# Tuning a nanobody against a DUF3006 protein

The surface this nanobody covers is a patch of β-strands bordered by helices on a DUF3006 domain-containing protein from a Nitrososphaerota archaeon. The strands offer mostly nonpolar side chains, while the helices add charged ones.

Target sequence: MLVKIQEIIADKVKVVELDIDNYGSVIPLRELELRLPEDDSVIKVLSSCEYAAIFTESDTNESGKTIILANSVSLDELNEEKKRAIDRMNKK

Starting nanobody: EVQLVESGGGLVQAGGSLRLSCAASGSISRILMMGWYRQAPGKQRVVVASINSEGYIFYSNSVKGRFTISRDNAKNTVYLQMNSLKPEDTAVYYCWLPNLLFRTYWGQGTQVTVSS

A model of the two together, with the target as the first chain:
């Protein structure tokens, strides 16, 4: 899921789940509080970025789930995703 | 649209090895993370391994030290090297590609059967 990082506190991270609509607008969906794993690979990624793609231990987006992998998302990458959403709409 | 094509499954004796491949094709723009799930008969689909674009890797505890995930970014392909296979590894293995926004793409699944 695409998120904006709000705050990292101890073994938890507060995020806002994001969507991009067919007009390229970023839409906040909900706030989630997720758990960080014991190894530092996830926190290292999340502490270096404002936006991230995250994957949790299940395919449901619920608070209390542990993040198992994350990838930073740059503003340029976010802007490319906005363009792709508009392009998909226009190709319909 | 994105298509995932899995290969490399089959029947193998316990202690043996298999290498799974999953190639992503179609209108592919942002492959940040790729991975493998498996589903044993009568069980829920569970994560096996995943890899991000920076080379960070997750393994489930049940496969750590036996399985190795890798990716070829130029080919949009993820690999799963499975060593020291056990009967408990018997499942349908699914390649997956979490999209940032709209949908998770799944492959058709490849059967792995490990006989004792």
């Amino acid at each position: 899921m695409l998120v904006k990082i709000q705050e990292i506190i101890a073994d938890k991270v507060k995020v806002v789940e994001l969507d991009i609509d067919n007009y390229g607008s970023v839409i906040p969906l909900r706030e989630l509080e997720l758990r960080l794993p014991e190894d530092d690979s996830v926190i290292k990624v999340l502490s270096s970025c404002e936006y991230a793609a995250i994957f949790t231990e299940s395919d449901t987006n619920e608070s209390g789930k542990t993040i198992i992998l994350a990838n930073s998302v740059s503003l340029d990458e976010l802007n490319e995703e906005k363009k792709r959403a508009i392009d998909r709409m226009n190709k319909k | 649209e994105v298509q995932l094509v899995e290969s490399g499954g089959g029947l193998v004796q316990a202690g043996g090895s298999l290498r799974l491949s999953c190639a992503a094709s179609g209108s592919i723009s942002r492959i940040l993370m790729m991975g493998w799930y498996r589903q044993a008969p009568g069980k829920q689909r569970v994560v096996v391994a995943s890899i991000n674009s920076e080379g960070y890797i997750f393994y489930s505890n049940s496969v750590k030290g036996r399985f190795t995930i890798s990716r070829d970014n130029a080919k949009n392909t993820v690999y799963l090297q499975m060593n020291s296979l056990k009967p408990e590894d018997t499942a349908v293995y699914y390649c997956w590609l979490p999209n940032l926004l709209f949908r998770t793409y799944w492959g058709q699944g490849t059967q792995v059967t490990v006989s004792s």

Numbering runs sequentially along each chain rather than following an antibody scheme; CDR1, CDR2 and CDR3 are the nanobody's binding loops. All structures and binding changes here are computed, not measured in the lab. Each trial alters the current lead, initially the starting nanobody, and is compared with it.

## Trial 1

The leucine 100 to valine form of the binder is predicted to grip about as tightly, so the lead stays. In CDR3, Leu100 touches target Ala53, Val73 and Glu81, while the shorter valine reaches only Glu81. Neighbouring binder residues also lose contacts, at little apparent cost.

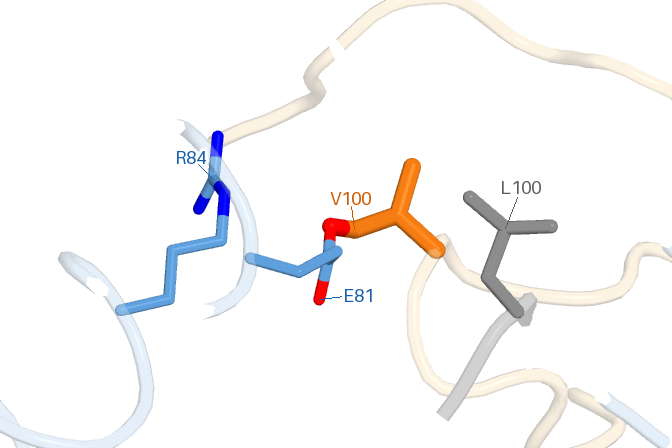
Leucine 100 to valine near target Glu81 and Arg84, with the old side chain gray (overlaid on the new pose), the new one orange and the target blue. These views use one predicted model apiece and draw its polar contacts as dashes; the description keeps to bonds found in a majority of the models.

## Trial 2

For tyrosine 56 to tryptophan, the model expects binding to fall, and the change is dropped. In CDR2, Tyr56 rests against Ser41 and Val45 on a target helix. The larger ring may fit poorly there, but the variant cannot be placed reliably.

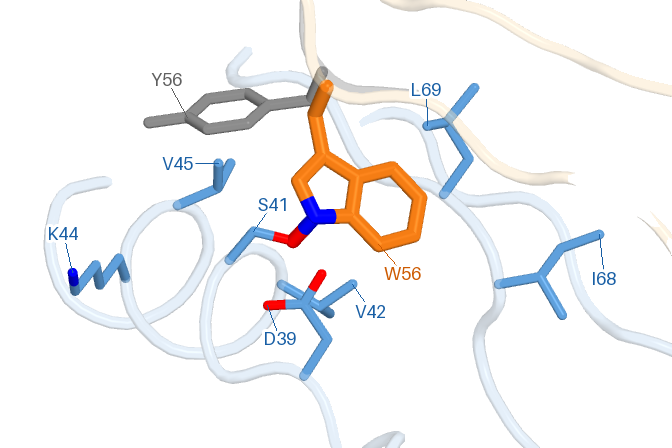
Tyrosine 56 to tryptophan beside target Ser41, Lys44 and Val45.

## Trial 3

In the variant combining serine 53 to valine, tyrosine 56 to serine and phenylalanine 102 to alanine, the predicted interaction weakens. Valine cannot reproduce Ser53's side-chain hydrogen bond to target Asn71. The other changes remove rings that pack against the target, Phe102 doing so at Ile20 and Arg88. No dependable pose emerges, and the lead stays.

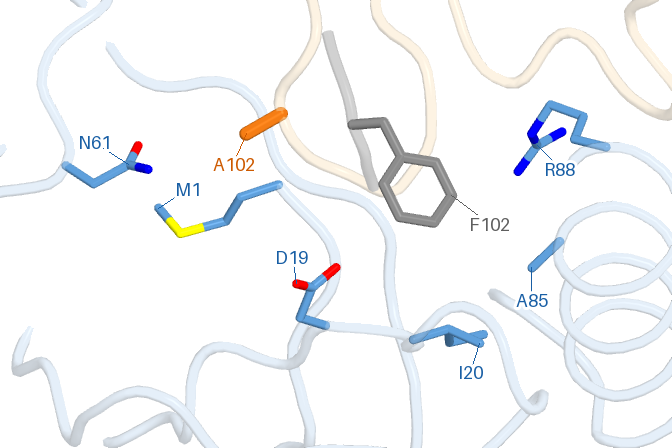
Phenylalanine 102 to alanine, overlaid on the earlier pose, near target Ile20 and Arg88.

## Trial 4

With methionine 33 to valine, isoleucine 57 to tryptophan and phenylalanine 102 to glutamate applied, predicted binding is reduced, and the set is discarded. Met33 in CDR1 spans target Ala53, Ile54, Leu69 and Ala70, whereas Ile57 only grazes Leu69. Placing a charge where Phe102 meets target Ile20 could be costly, though the new pose is uncertain.

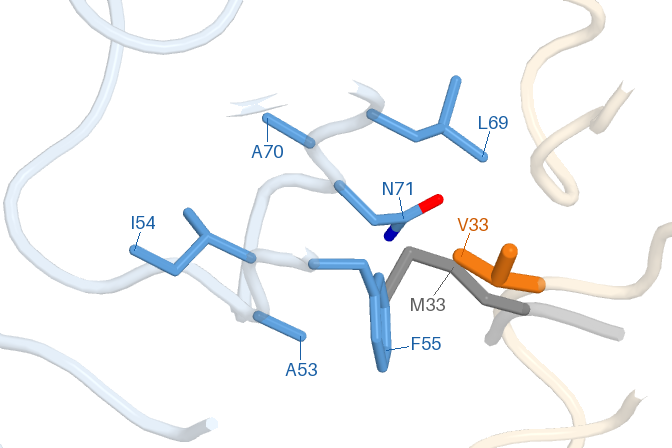
Methionine 33 to valine over target Ala53, Ile54, Leu69 and Ala70.

## Trial 5

The form carrying arginine 30 to alanine, serine 53 to isoleucine and leucine 101 to arginine is predicted to grip less tightly and is set aside. It gives up Arg30's salt bridge to target Glu77 and Ser53's hydroxyl. It also puts a charge where Leu101 meets the target's nonpolar Leu2 and Ile20. Any of these could matter, and the model settles on no pose.

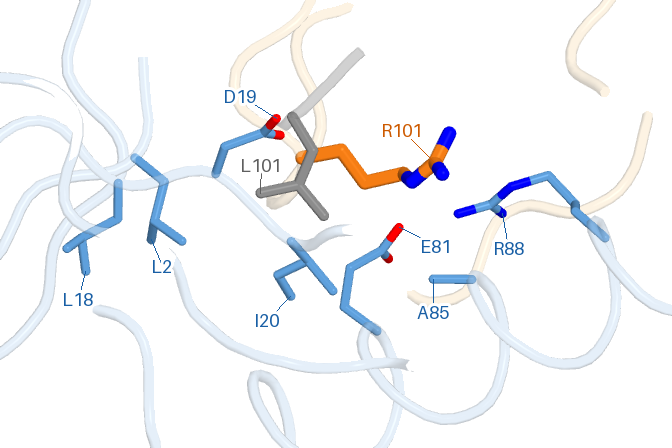
Leucine 101 to arginine near target Leu2, Ile20 and Glu81.

## Trial 6

For arginine 30 to asparagine, asparagine 52 to glutamate and leucine 101 to glutamine, the model expects binding to fall, leaving the lead unchanged. Asn52 donates a hydrogen bond to the backbone of target Ala70, which a charged glutamate side chain cannot do. Position 30 again loses its positive charge. The variant's own contacts remain unresolved.

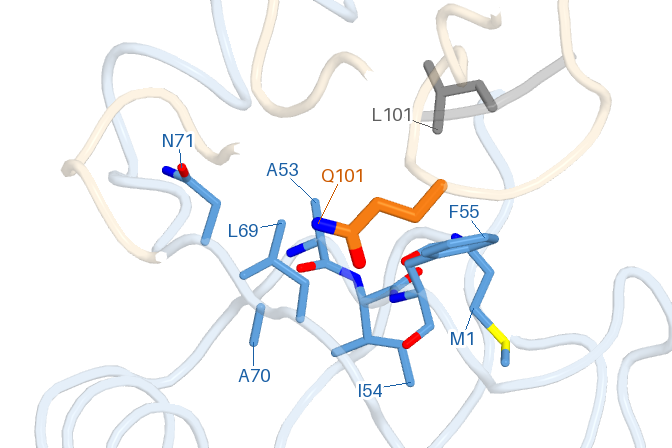
Leucine 101 to glutamine, overlaid on the earlier pose, with target Ala53, Phe55 and Leu69.

## Trial 7

In the variant with methionine 33 to tryptophan, serine 50 to isoleucine and asparagine 52 to tyrosine, the computed interaction weakens, and none is kept. All three positions lie by target Leu69, which Ser50 only brushes. Enlarging them together may crowd the strand, but no reliable pose confirms this.

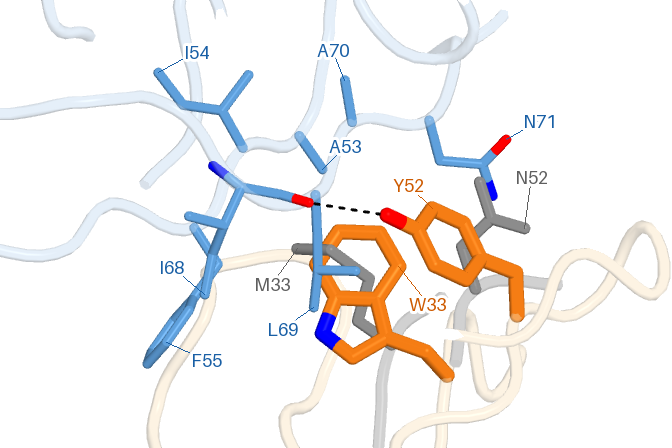
Methionine 33 to tryptophan and asparagine 52 to tyrosine around target Leu69, Ala70 and Asn71.

## Trial 8

With methionine 33 to phenylalanine applied, predicted binding is roughly maintained, and the lead stays. Phenylalanine preserves the nonpolar character of Met33 over the target strands. Its placement is uncertain, however, so this is weak evidence that a ring fits.

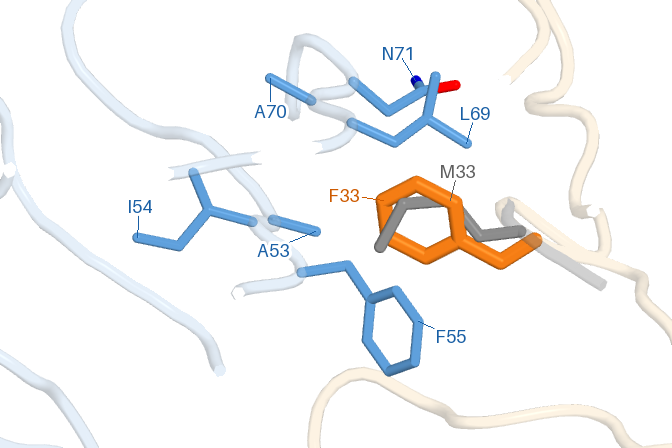
Methionine 33 to phenylalanine near target Ala53, Phe55 and Leu69.

## Trial 9

The glutamate 54 to isoleucine form is expected to grip less tightly and is dropped. The binder's Glu54 only skims target Val45, Asn71 and Ser72, and the variant has no trustworthy pose, so contacts do not explain the loss.

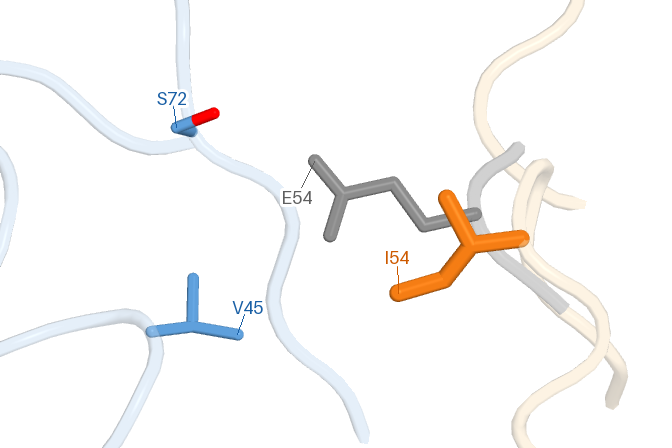
Glutamate 54 to isoleucine near target Val45 and Ser72.

## Trial 10

For leucine 32 to tyrosine, tyrosine 56 to glycine and isoleucine 57 to phenylalanine, the model expects binding to fall, and the lead stays. Leu32 sits against target Asn71, where a ring needs more room, and glycine removes Tyr56's packing on the target helix. With the pose unresolved, neither can be singled out.

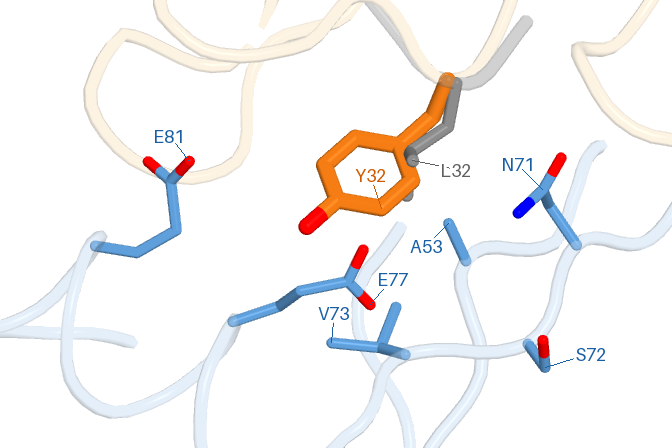
Leucine 32 to tyrosine near target Asn71, Val73 and Glu77.

## Trial 11

In the variant with methionine 33 to isoleucine, isoleucine 57 to threonine and proline 98 to tyrosine, the predicted interaction strengthens, making it the current lead. Ile33 keeps Met33's contact with target Leu69, and Thr57 stays peripheral. Where Pro98 had no steady contact, Tyr98 hydrogen-bonds to the backbone of target Met1.

The pose also shifts. Binder Ser29, Leu100 and Leu101 gain contacts with target Glu81, Leu78 and Lys82 respectively, while Leu101 leaves Leu2 and Ile20 and Phe102 leaves Arg88. This reseating along the helix may underlie the gain, which belongs to the set as a whole.

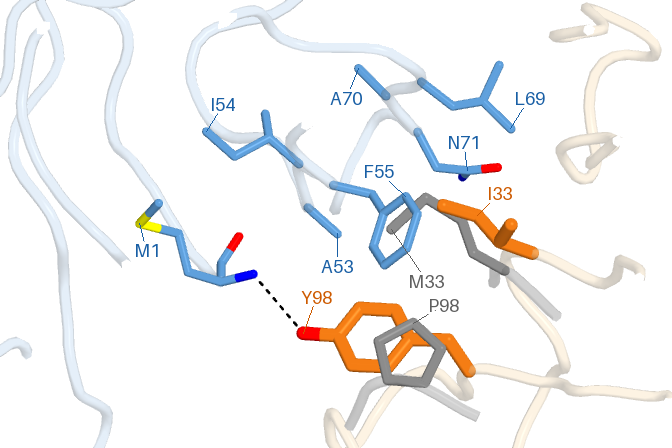
Methionine 33 to isoleucine and proline 98 to tyrosine with target Met1, Phe55 and Leu69.

## Trial 12

With serine 29 to asparagine applied, modelled binding is about maintained, so serine stays. Asn29 still touches target Glu81 but loses Ser29's hydrogen bond to it. The backbone of binder Arg30 now bonds to Glu81, perhaps compensating.

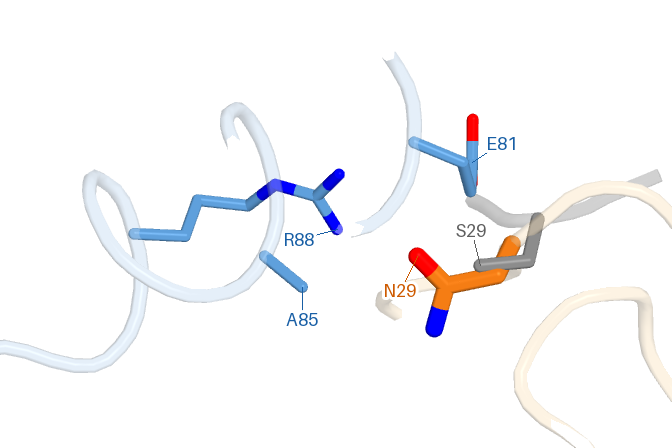
Serine 29 to asparagine near target Glu81, Ala85 and Arg88.

## Trial 13

The form with threonine 57 to isoleucine, phenylalanine 58 to leucine and tyrosine 98 to valine is predicted to grip far less tightly and is discarded. It removes the ring that lies on target Ile68 and the tyrosine that bonds to target Met1. Both losses are plausible causes, though the model cannot confidently position this variant.

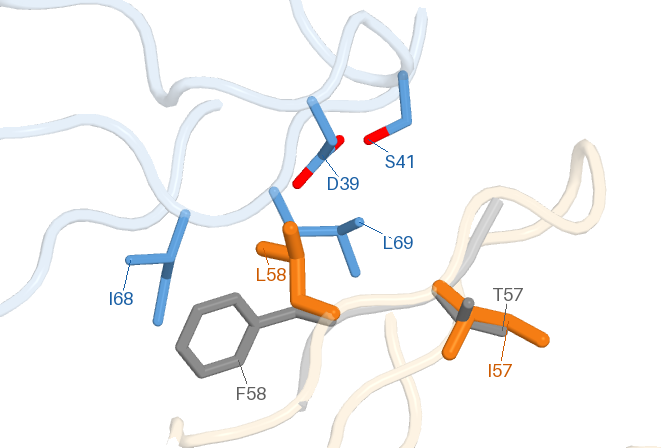
Phenylalanine 58 to leucine and threonine 57 to isoleucine, overlaid on the earlier pose, near target Ser41, Ile68 and Leu69.

## Trial 14

For asparagine 52 to tyrosine, serine 53 to glutamine and leucine 100 to glutamine, the model expects binding to fall sharply, and the lead stays. Asn52 and Ser53 hydrogen-bond to target Ala70 and Asn71, a geometry that longer side chains may disrupt. Leu100's nonpolar contact with target Leu78 is also at stake. No firm pose emerges.

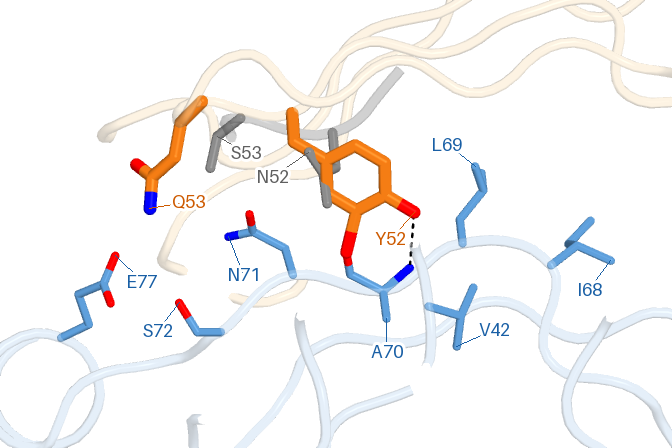
Asparagine 52 to tyrosine and serine 53 to glutamine near target Leu69, Ala70 and Asn71.

## Trial 15

In the variant with serine 29 to phenylalanine, leucine 100 to phenylalanine and phenylalanine 102 to valine, the predicted interaction weakens, and the set is dropped. Two rings replace smaller side chains beside target Glu81, while valine may fall short of Phe102's current partners, target Leu2, Ala53 and Leu78. The pose is too uncertain to tell.

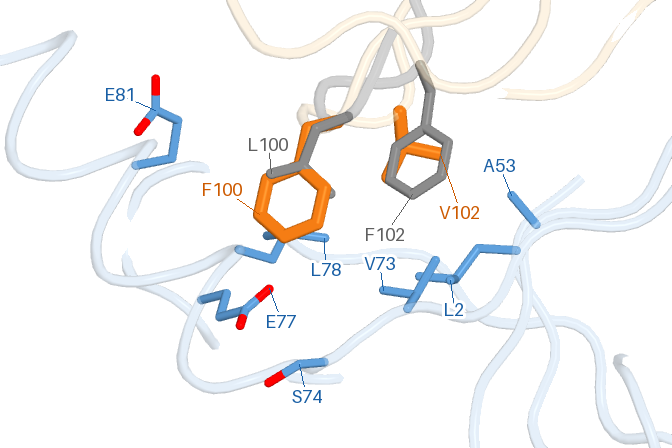
Leucine 100 to phenylalanine and phenylalanine 102 to valine near target Leu2, Leu78 and Glu81.

## Trial 16

With serine 50 to isoleucine applied, predicted binding is greatly enhanced, and this becomes the current lead. Ser50 hardly reaches target Leu69, whereas Ile50 packs against both Ile68 and Leu69, probably filling a nonpolar gap. Binder Ile33 and Tyr98 gain contact with target Phe55 as Tyr37 loses it. Tyr98's bond to Met1 and Phe102's contact with Ala53 also go.

Trial 7 included this same change, so its companions or the earlier background probably masked the benefit.

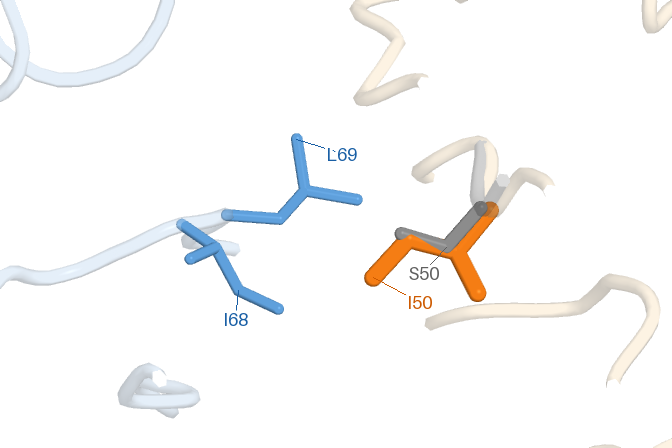
Serine 50 to isoleucine beside target Ile68 and Leu69.

## Trial 17

The form with isoleucine 33 to leucine, tryptophan 96 to glycine and tyrosine 98 to arginine is predicted to grip far less tightly, so the lead stays. Leu33 keeps target Phe55 but loses Leu69 and Asn71, and Gly96 gives up the tryptophan's packing on Phe55. Binder Ser53 also loses its backbone bond to Asn71. Arg98 still touches Phe55 and adds a salt bridge to target Asp59, apparently too little to compensate.

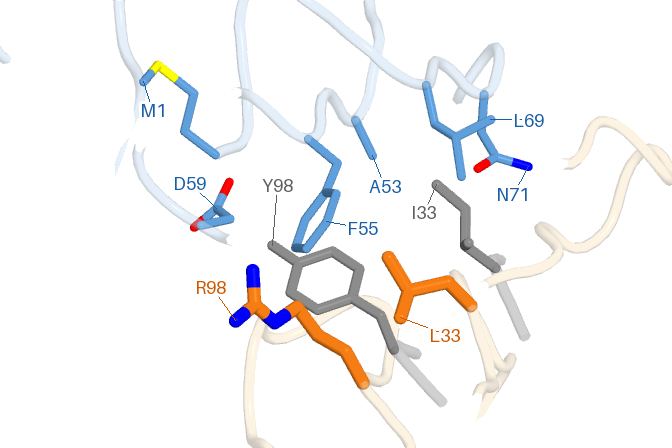
Isoleucine 33 to leucine and tyrosine 98 to arginine near target Phe55, Asp59 and Leu69.

## Trial 18

For asparagine 99 to threonine, leucine 100 to valine and phenylalanine 102 to leucine, the model expects binding to rise, and all three enter the current lead. Position 99 has no steady contact before or after. Val100 keeps target Glu77 and trades Leu78 for Glu81, while Leu102 retains Leu2 and Leu78. Binder Tyr98 gains target Ala53. Smaller side chains may let CDR3 settle better, but no single change can be credited.

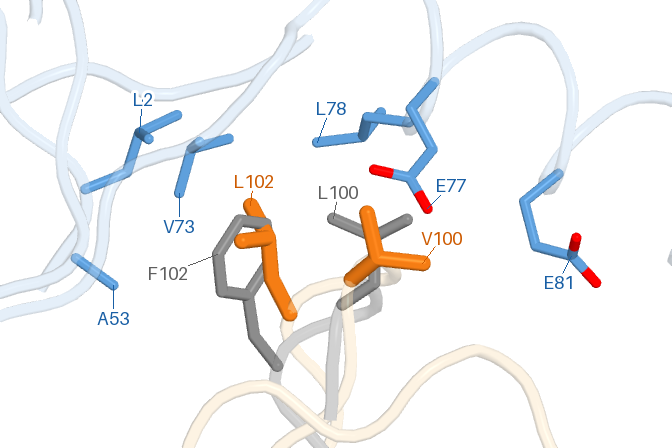
Leucine 100 to valine and phenylalanine 102 to leucine near target Leu2, Glu77, Leu78 and Glu81.

## Trial 19

In the variant with phenylalanine 58 to leucine, tyrosine 98 to serine and leucine 101 to glutamine, the predicted interaction weakens greatly, and the set is discarded. In the lead, Phe58 covers target Glu57 and Ile68, Tyr98 covers Ala53 and Phe55, and Leu101 lies along Glu81 and Lys82. The variant has no dependable pose, but, as in trial 13, losing both rings accompanies a large drop.

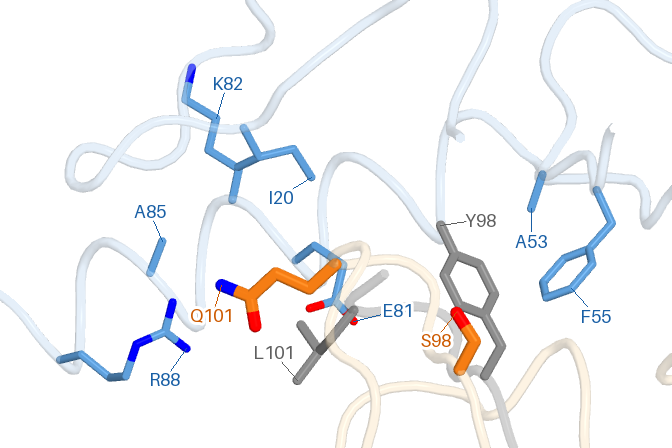
Leucine 101 to glutamine and tyrosine 98 to serine with target Ala53, Phe55, Glu81 and Lys82.

## What this target wants from a binder

The best design is the lead from trial 18, which carries the changes from trials 11, 16 and 18. Its interface is confidently modelled, and its predicted binding is far stronger than the starting nanobody's.

Final nanobody: EVQLVESGGGLVQAGGSLRLSCAASGSISRILIMGWYRQAPGKQRVVVAIINSEGYTFYSNSVKGRFTISRDNAKNTVYLQMNSLKPEDTAVYYCWLYTVLLRTYWGQGTQVTVSS

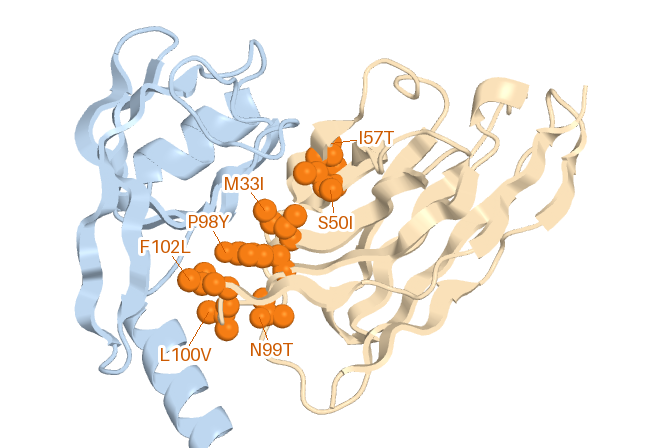
The final complex, with the target pale blue, the binder pale orange and side chains that differ from the start as orange spheres.

The predictions favor nonpolar cover over the target's Phe55, Ile68 and Leu69. Isoleucine at binder position 50 has the clearest support, joined by Ile33 and the aromatic Phe58, Trp96 and Tyr98. Beside this core, they favor small polar side chains, Asn52 and Ser53, for hydrogen bonds to target Ala70 and Asn71, and Tyr56 against the target helix bearing Val45.

Along the target's acidic helix, the favored design places Arg30 at Glu77 and a hydrogen-bonding Ser29 at Glu81. Its aliphatic Val100, Leu101 and Leu102 pack along that helix, with Leu102 also reaching target Leu2.

The predictions argue against tryptophan at binder position 56 and isoleucine at 54. They also disfavor enlarging positions 52 and 53, stripping the aromatic rings over the strands, or making 101 and 102 polar, although those warnings come from combined changes and are less certain for any one residue.